The starting design is a 67-residue minibinder set against a DUF5064 family protein.

Target sequence: MYEPGHLHITHVALQPSEVSYDIHLRYEVNEDPKEGTSMHFTMQGQINDKPFEEQFQLTRDLAFNFAHDASRIAIRHGLPNSASLPIAQHKDYDRIFADIRDKLHAKPGDPVKPEHLE

Starting binder sequence: DEDLAELIRNFAKENIPNFENEDEVIDIAIELISEFRKKYGDGKKLSKKFIRKMFRFAFILYLLAQQ

A model of the two together, with the target as the first chain:
Amino acid sequence: MYEPGHLHITHVALQPSEVSYDIHLRYEVNEDPKEGTSMHFTMQGQINDKPFEEQFQLTRDLAFNFAHDASRIAIRHGLPNSASLPIAQHKDYDRIFADIRDKLHAKPGDPVKPEHLE
Amino acid sequence: DEDLAELIRNFAKENIPNFENEDEVIDIAIELISEFRKKYGDGKKLSKKFIRKMFRFAFILYLLAQQ
């Protein structure tokens, strides 16, 4: 299930070779008069009943480039060589990255600070 | 980068052991983190903590691509 700023995906493994998960990915724009525009990502939920919560923040230009590269890489790995079905199978994918690009158009970003990568 | 790949394989064993598509997730994570390091890392290393965060993000992207 997807809505702007929030992806929620769930699966119950049917075989031992699968993974059960209940995952929320959230992203939002932070604007600071001195630090500029950045995007905050939160990943929370559980994988095989092990809970996690992780977050990271990227400046506007870095967040935009990251979203573009992540989308391109995932599509390449998820597509067969014939590529006859990619549009239909990646609809929520395209919505997420389009929404990230829309949210970031407001202002130029600042360089990433080292402490933001911890 | 060989050190990066080893770290990512260890994260995969820790988080998604025996997952049938573990190698595909590892490949996505290596490529994503390598691209990020290339664009951001001007002589700077990414922390193990941040690489773990990127691994989880790569896993989420993989799951999304499978839907």
């Amino acid at each position: 299930m997807y809505e702007p700023g929030h992806l929620h995906i769930t699966h119950v493994a049917l075989q031992p070779s699968e993974v059960s998960y209940d995952i929320h990915l959230r992203y939002e724009v932070n604007e600071d008069p001195k630090e500029g525009t950045s995007m905050h990502f939160t990943m929370q939920g559980q994988i095989n009943d092990k809970p996690f919560e992780e977050q990271f923040q990227l400046t506007r230009d870095l967040a935009f480039n990251f979203a573009h590269d992540a989308s391109r890489i995932a599509i390449r790995h998820g597509l067969p060589n014939s590529a006859s079905l990619p549009i239909a199978q990646h609809k929520d994918y395209d919505r997420i990255f389009a929404d990230i690009r829309d949210k970031l158009h407001a202002k130029p970003g600042d360089p990433v600070k080292p402490e933001h990568l911890e | 980068d060989e050190d990066l790949a080893e770290l990512i394989r260890n994260f995969a064993k820790e988080n998604i052991p025996n997952f049938e598509n573990e190698d595909e997730v590892i490949d996505i994570a290596i490529e994503l983190i390598s691209e990020f390091r290339k664009k951001y890392g001007d002589g700077k290393k990414l922390s193990k903590k941040f690489i773990r965060k990127m691994f989880r993000f790569a896993f989420i992207l993989y799951l999304l691509a499978q839907q």

Binder helix 3 lays its hydrophobic side chains between the target's strands and helices, while helix 2 runs along the target helix carrying F66, I73 and H77. All structures and outcomes here come from computation, with nothing measured by experiment. Edits always name binder residues, and each design is compared with the baseline, the best design so far.

F36 in helix 2 rests on target L58, L62, F66 and L117, while Q67 at the binder's tip only grazes the target. Is F36G+Q67S a predicted gain, loss or wash? A wash. G36 keeps no steady contact and S67 remains peripheral. New packing by binder F59, I60 and L64 may offset the missing ring.

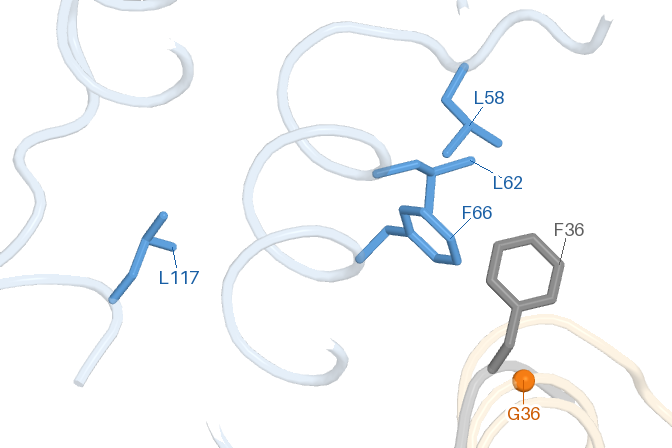
F36G beside target L58, L62, F66 and L117, with the old side chain gray, the new one orange and target residues blue. The close-ups each come from a single predicted structure, whose polar contacts are dashed; some don't hold up in repeat predictions, and the text doesn't count them.

F36W+K49R+F57Q changes that same ring, the non-contacting K49, and F57, which sits in helix 3 against target L25, M43 and F66. Is it predicted to bind worse than the baseline? Yes, far worse. Neither W36 nor R49 makes steady contact, and Q57 trades target L25 for F56. A polar amide in this greasy pocket is a likely cause, though the edits are not separated.

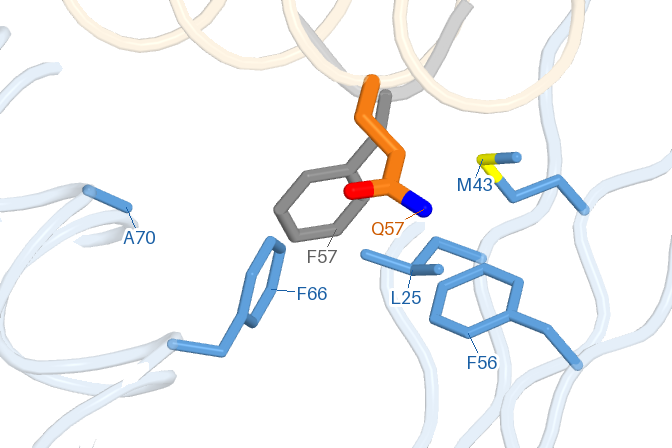
F57Q with target L25, M43, F56 and F66.

I28 in helix 2 touches target H77. In helix 3, I60 meets target I23 and M43, and L61 meets A70, Y93 and F97. Does I28E+I60V+L61W improve or spoil predicted binding? It spoils it badly. E28 loses its contact, while V60 keeps both partners. W61 leaves target A70 and F97, lying against Y93 and I96 with a backbone hydrogen bond to Y93. Tryptophan may be too bulky here, but the other edits could share the blame.

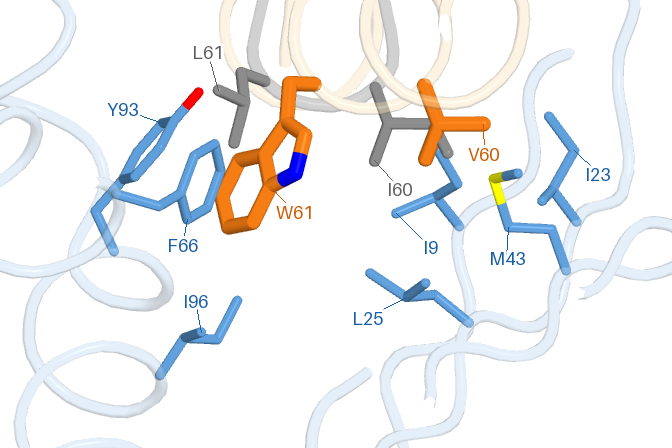
L61W and I60V with target I23, M43, Y93 and I96.

Loop residue E20 hydrogen-bonds backbone to backbone with target S17. In helix 2, D27 brushes target H77, and E31 touches I73, salt-bridges to R76 and hydrogen-bonds to H77. What does E20K+D27S+E31D do to predicted affinity? It leaves it about the same. All these contacts survive, plausibly because a backbone bond needs no particular side chain and aspartate retains the negative charge.

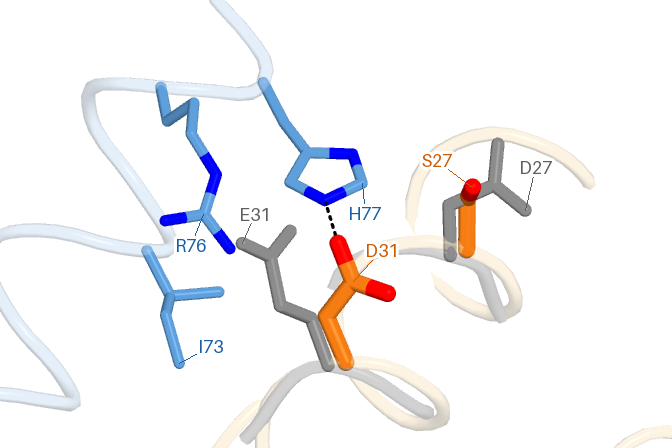
E31D and D27S with target I73, R76 and H77.

E31D+F50M shortens the acid facing target R76 and replaces a helix 3 ring that touches target L117. Is the computed result a gain, loss or wash? A wash. D31 keeps its partners and M50 shifts to target F56, apparently exchanging one hydrophobic contact for a comparable one.

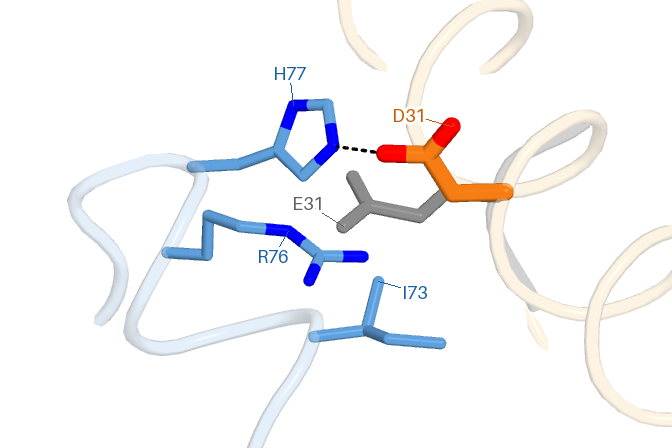
E31D with target I73, R76 and H77.

F36L+K49E+M54V alters the ring over target L58, L62, F66 and L117, the non-contacting K49, and helix 3's M54, which leans on target F56 and F66. Is predicted binding worse? No, it is equivalent. L36 retains only F66, and E49 and V54 hold no steady contacts. Binder I28, K39 and F50 gain packing, which may compensate.

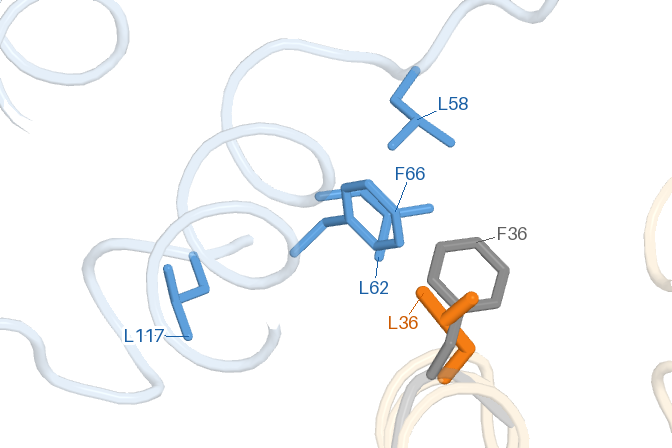
F36L with target L58, L62, F66 and L117.

E20K+E31D revisits the loop at target S17 and the acid at target R76, leaving D27 alone. Is it expected to improve or spoil binding? It seems to do neither. The backbone bond and salt bridge persist, again suggesting that both positions tolerate these swaps.

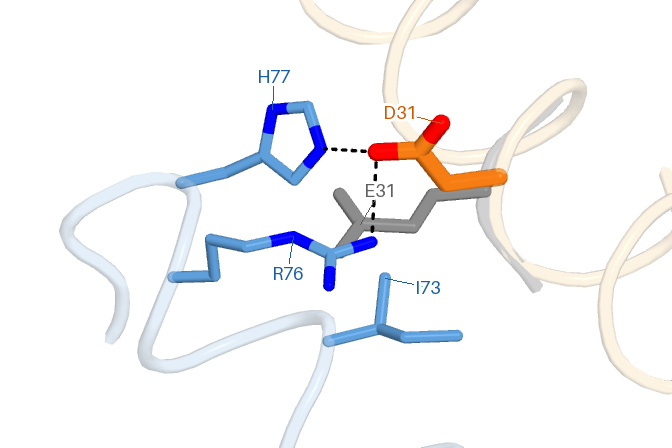
E31D facing target I73, R76 and H77.

In helix 3, R56 lies against target M43, F52 and E54, salt-bridging to E54, while A65 only skims A74, H90 and Y93. What does R56M+A65S do to predicted affinity? It raises it, and this becomes the baseline. M56 gives up the salt bridge but keeps M43 and F52, while S65 settles against target Y93 with a backbone hydrogen bond. Methionine may suit these oily neighbors better than a charged group, though either edit could account for the gain.

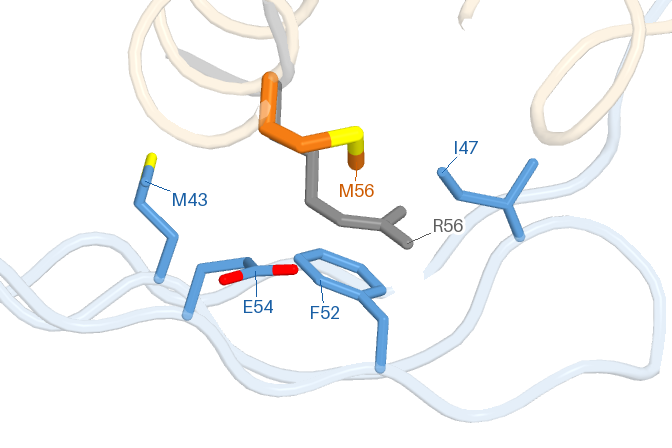
R56M with target M43, I47, F52 and E54.

N15 in helix 1 just reaches target I47, and E31 still pairs with target R76. Is N15F+E31D a predicted gain, loss or wash against the new baseline? A wash. F15 only grazes target I47 and F52, probably burying little surface, and D31 preserves the salt bridge.

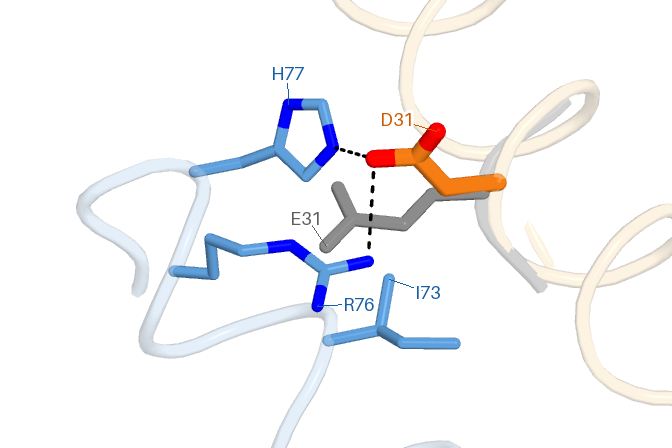
E31D near target I73, R76 and H77.

E24D+E31P+F36I falls entirely in helix 2, where E24 now skims target H77, E31 bonds to R76 and H77, and F36 touches L58 and F66. Is it predicted to bind worse? Yes, it is worse. D24 loses contact, I36 keeps only F66, and P31 touches H77 without either polar bond. Proline is the likeliest cause, since it removes the charge and can distort a helix, but it is not tested alone.

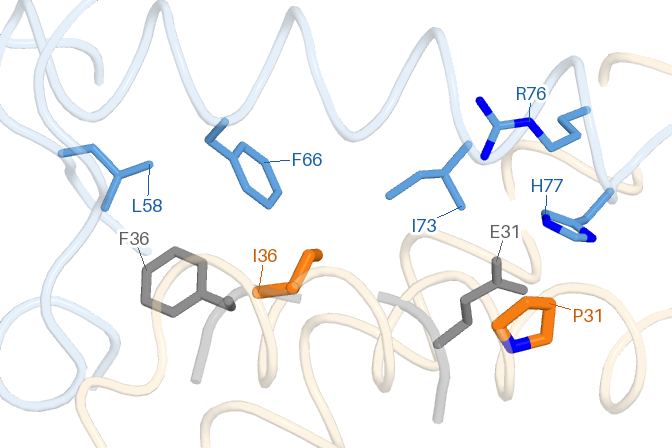
E31P and F36I with target L58, F66, I73, R76 and H77.

D27 brushes target H77, and L64, late in helix 3, sits against target L7, D92 and Y93. Does D27S+L64Q improve or spoil modelled binding? Apparently neither. S27 stays marginal, and Q64 still meets L7 and Y93, suggesting that glutamine's carbon stem can stand in for leucine.

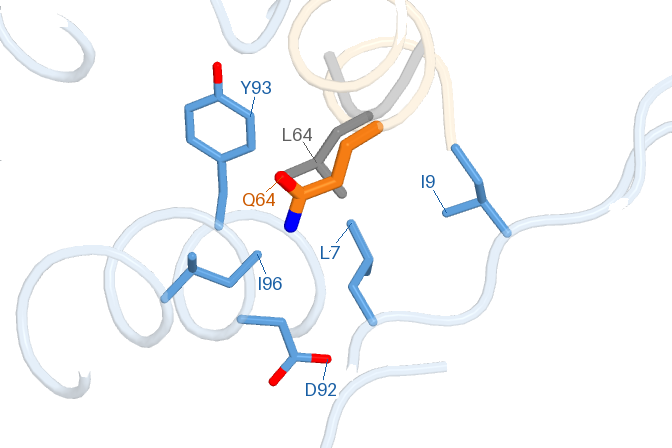
L64Q with target L7, I9, D92 and Y93.

E31D+F59M changes the partner of target R76 and a helix 3 ring that now rests on target I47. What happens to predicted affinity? It stays about level. D31 holds the salt bridge and M59 holds I47, so that contact seems not to need an aromatic ring.

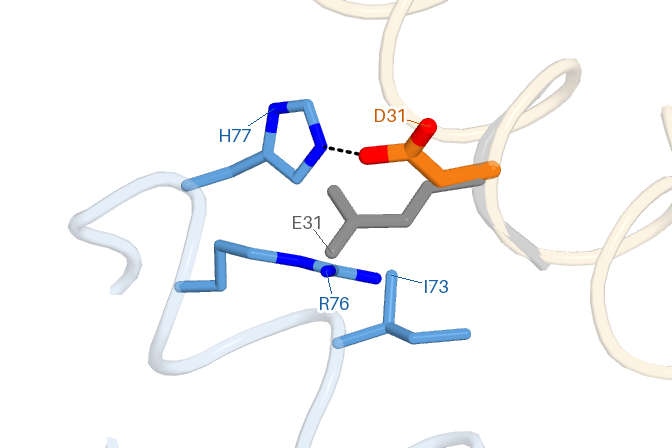
E31D alongside target I73, R76 and H77.

Y40 in helix 2 contacts target L62 and N65, and L64 contacts target L7, D92 and Y93. Is Y40H+L64V a computed gain, loss or wash? A wash. H40 keeps L62, and V64 swaps D92 for I9. Both smaller side chains appear to preserve enough packing.

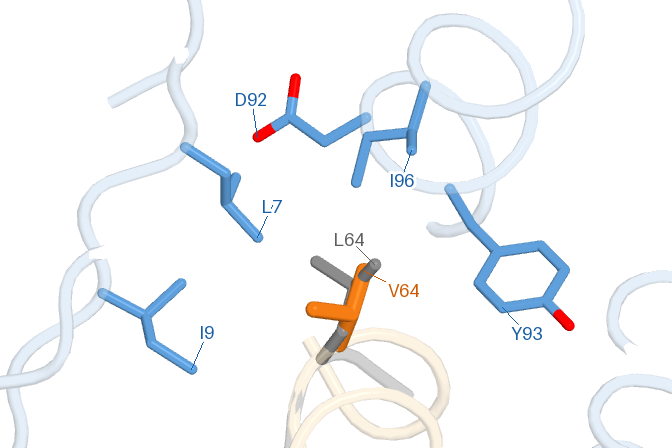
L64V with target L7, I9, D92 and Y93.

E31D+F59I+L64Q combines edits to the acid at target R76, the ring on I47 and the leucine against L7, D92 and Y93. Is predicted binding worse than the baseline's? No, it is better, and all three edits carry forward. D31 keeps its bonds, I59 stays on I47, and Q64 retains L7 and Y93. F59I is the only edit not already seen in a neutral design, but the combination may be what matters, and the contacts do not explain the gain.

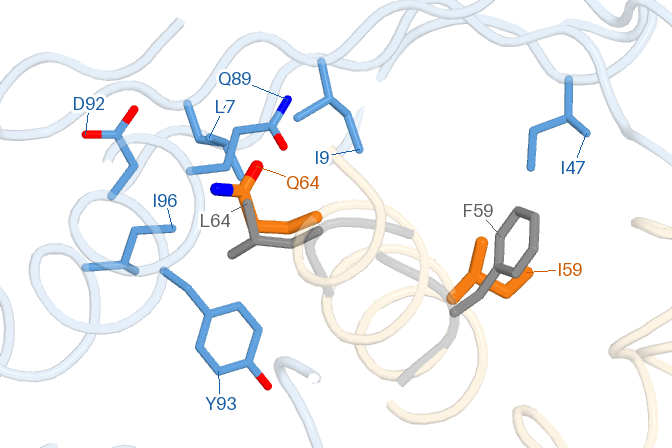
L64Q and F59I with target L7, I47, D92 and Y93.

E14 in helix 1 now makes a salt bridge and a backbone hydrogen bond with target K50, while F57 remains against target L25, M43 and F66. Does E14D+F57N improve or spoil predicted binding? It spoils it severely, leaving no reliable bound arrangement from which to read contacts. Both designs with an amide at 57 fare very poorly, which suggests this pocket needs a hydrophobic occupant, although E14D may contribute.

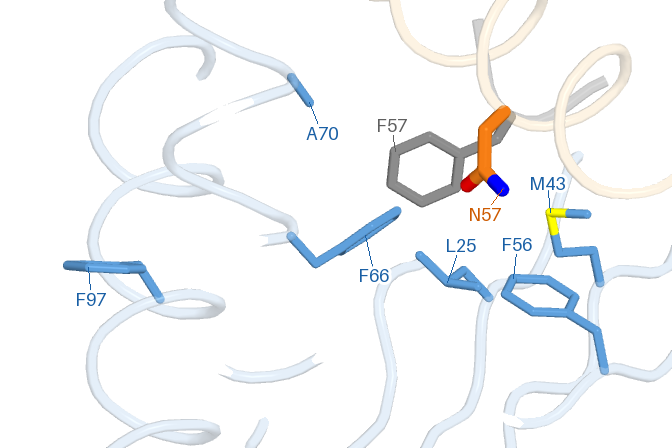
F57N with target L25, M43, F56 and F66.

N15 lightly touches target I47, and K39 in helix 2 salt-bridges to target D69 while lying near the like-charged R72. What does N15F+K39D do to predicted affinity? It raises it, making this the baseline. F15 lies against target K50, as does binder E14. D39 touches target N65 and escapes the repulsion from R72, but loses the salt bridge and sits near the negative D69. New packing may outweigh that cost, though charge alone does not explain the result and neither edit is isolated.

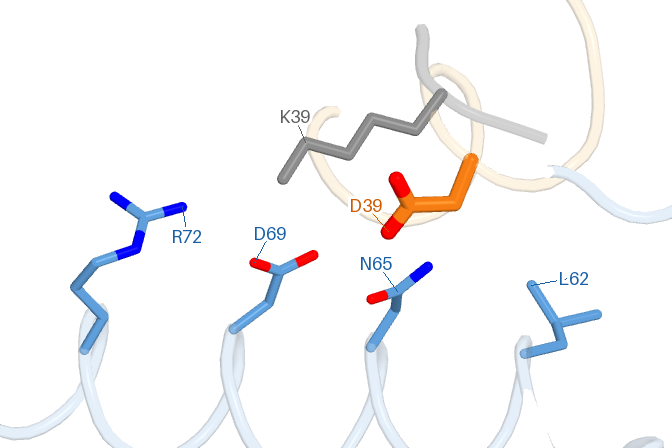
K39D with target L62, N65, D69 and R72.

The best design overall carries N15F+E31D+K39D+R56M+F59I+L64Q+A65S. It has a confidently modelled interface and is predicted to bind far better than the start.

Final binder sequence: DEDLAELIRNFAKEFIPNFENEDEVIDIAIDLISEFRKDYGDGKKLSKKFIRKMFMFAIILYLQSQQ

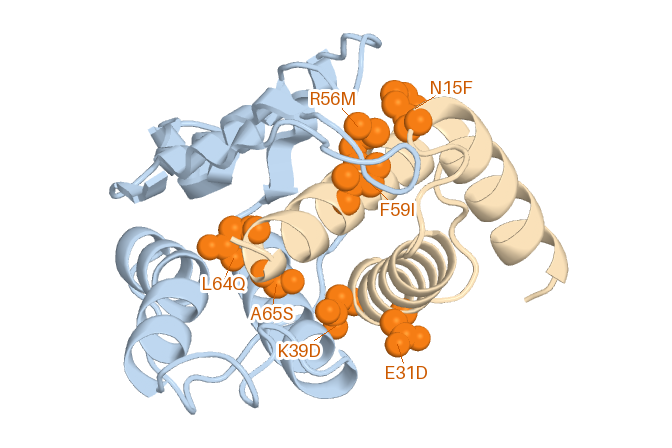
The final complex, with the target pale blue, the binder pale orange and side chains that differ from the start as orange spheres.

The predictions favor a hydrophobic core on binder helix 3: F57 against target L25, M43 and F66, I60 against I23 and M43, and L61 against Y93 and F97. Around it, the best design places methionine at 56 by target M43 and F52, isoleucine at 59 on I47, and serine at 65 by Y93. Position 64 accepts leucine, valine or glutamine.

On helix 2, the predictions favor an acid at 31, long or short, for target R76 and H77, with L32 retained against F66, A70 and I73. On helix 1, the best design sets E14 and F15 against target K50. Binder positions 20, 27 and 50 tolerate the swaps tried, 36 accepts glycine or leucine, and the salt bridges from 39 and 56 appear dispensable. The predictions argue against amides at 57, proline at 31, and tryptophan at 61 together with glutamate at 28, though each of these appears only alongside other edits.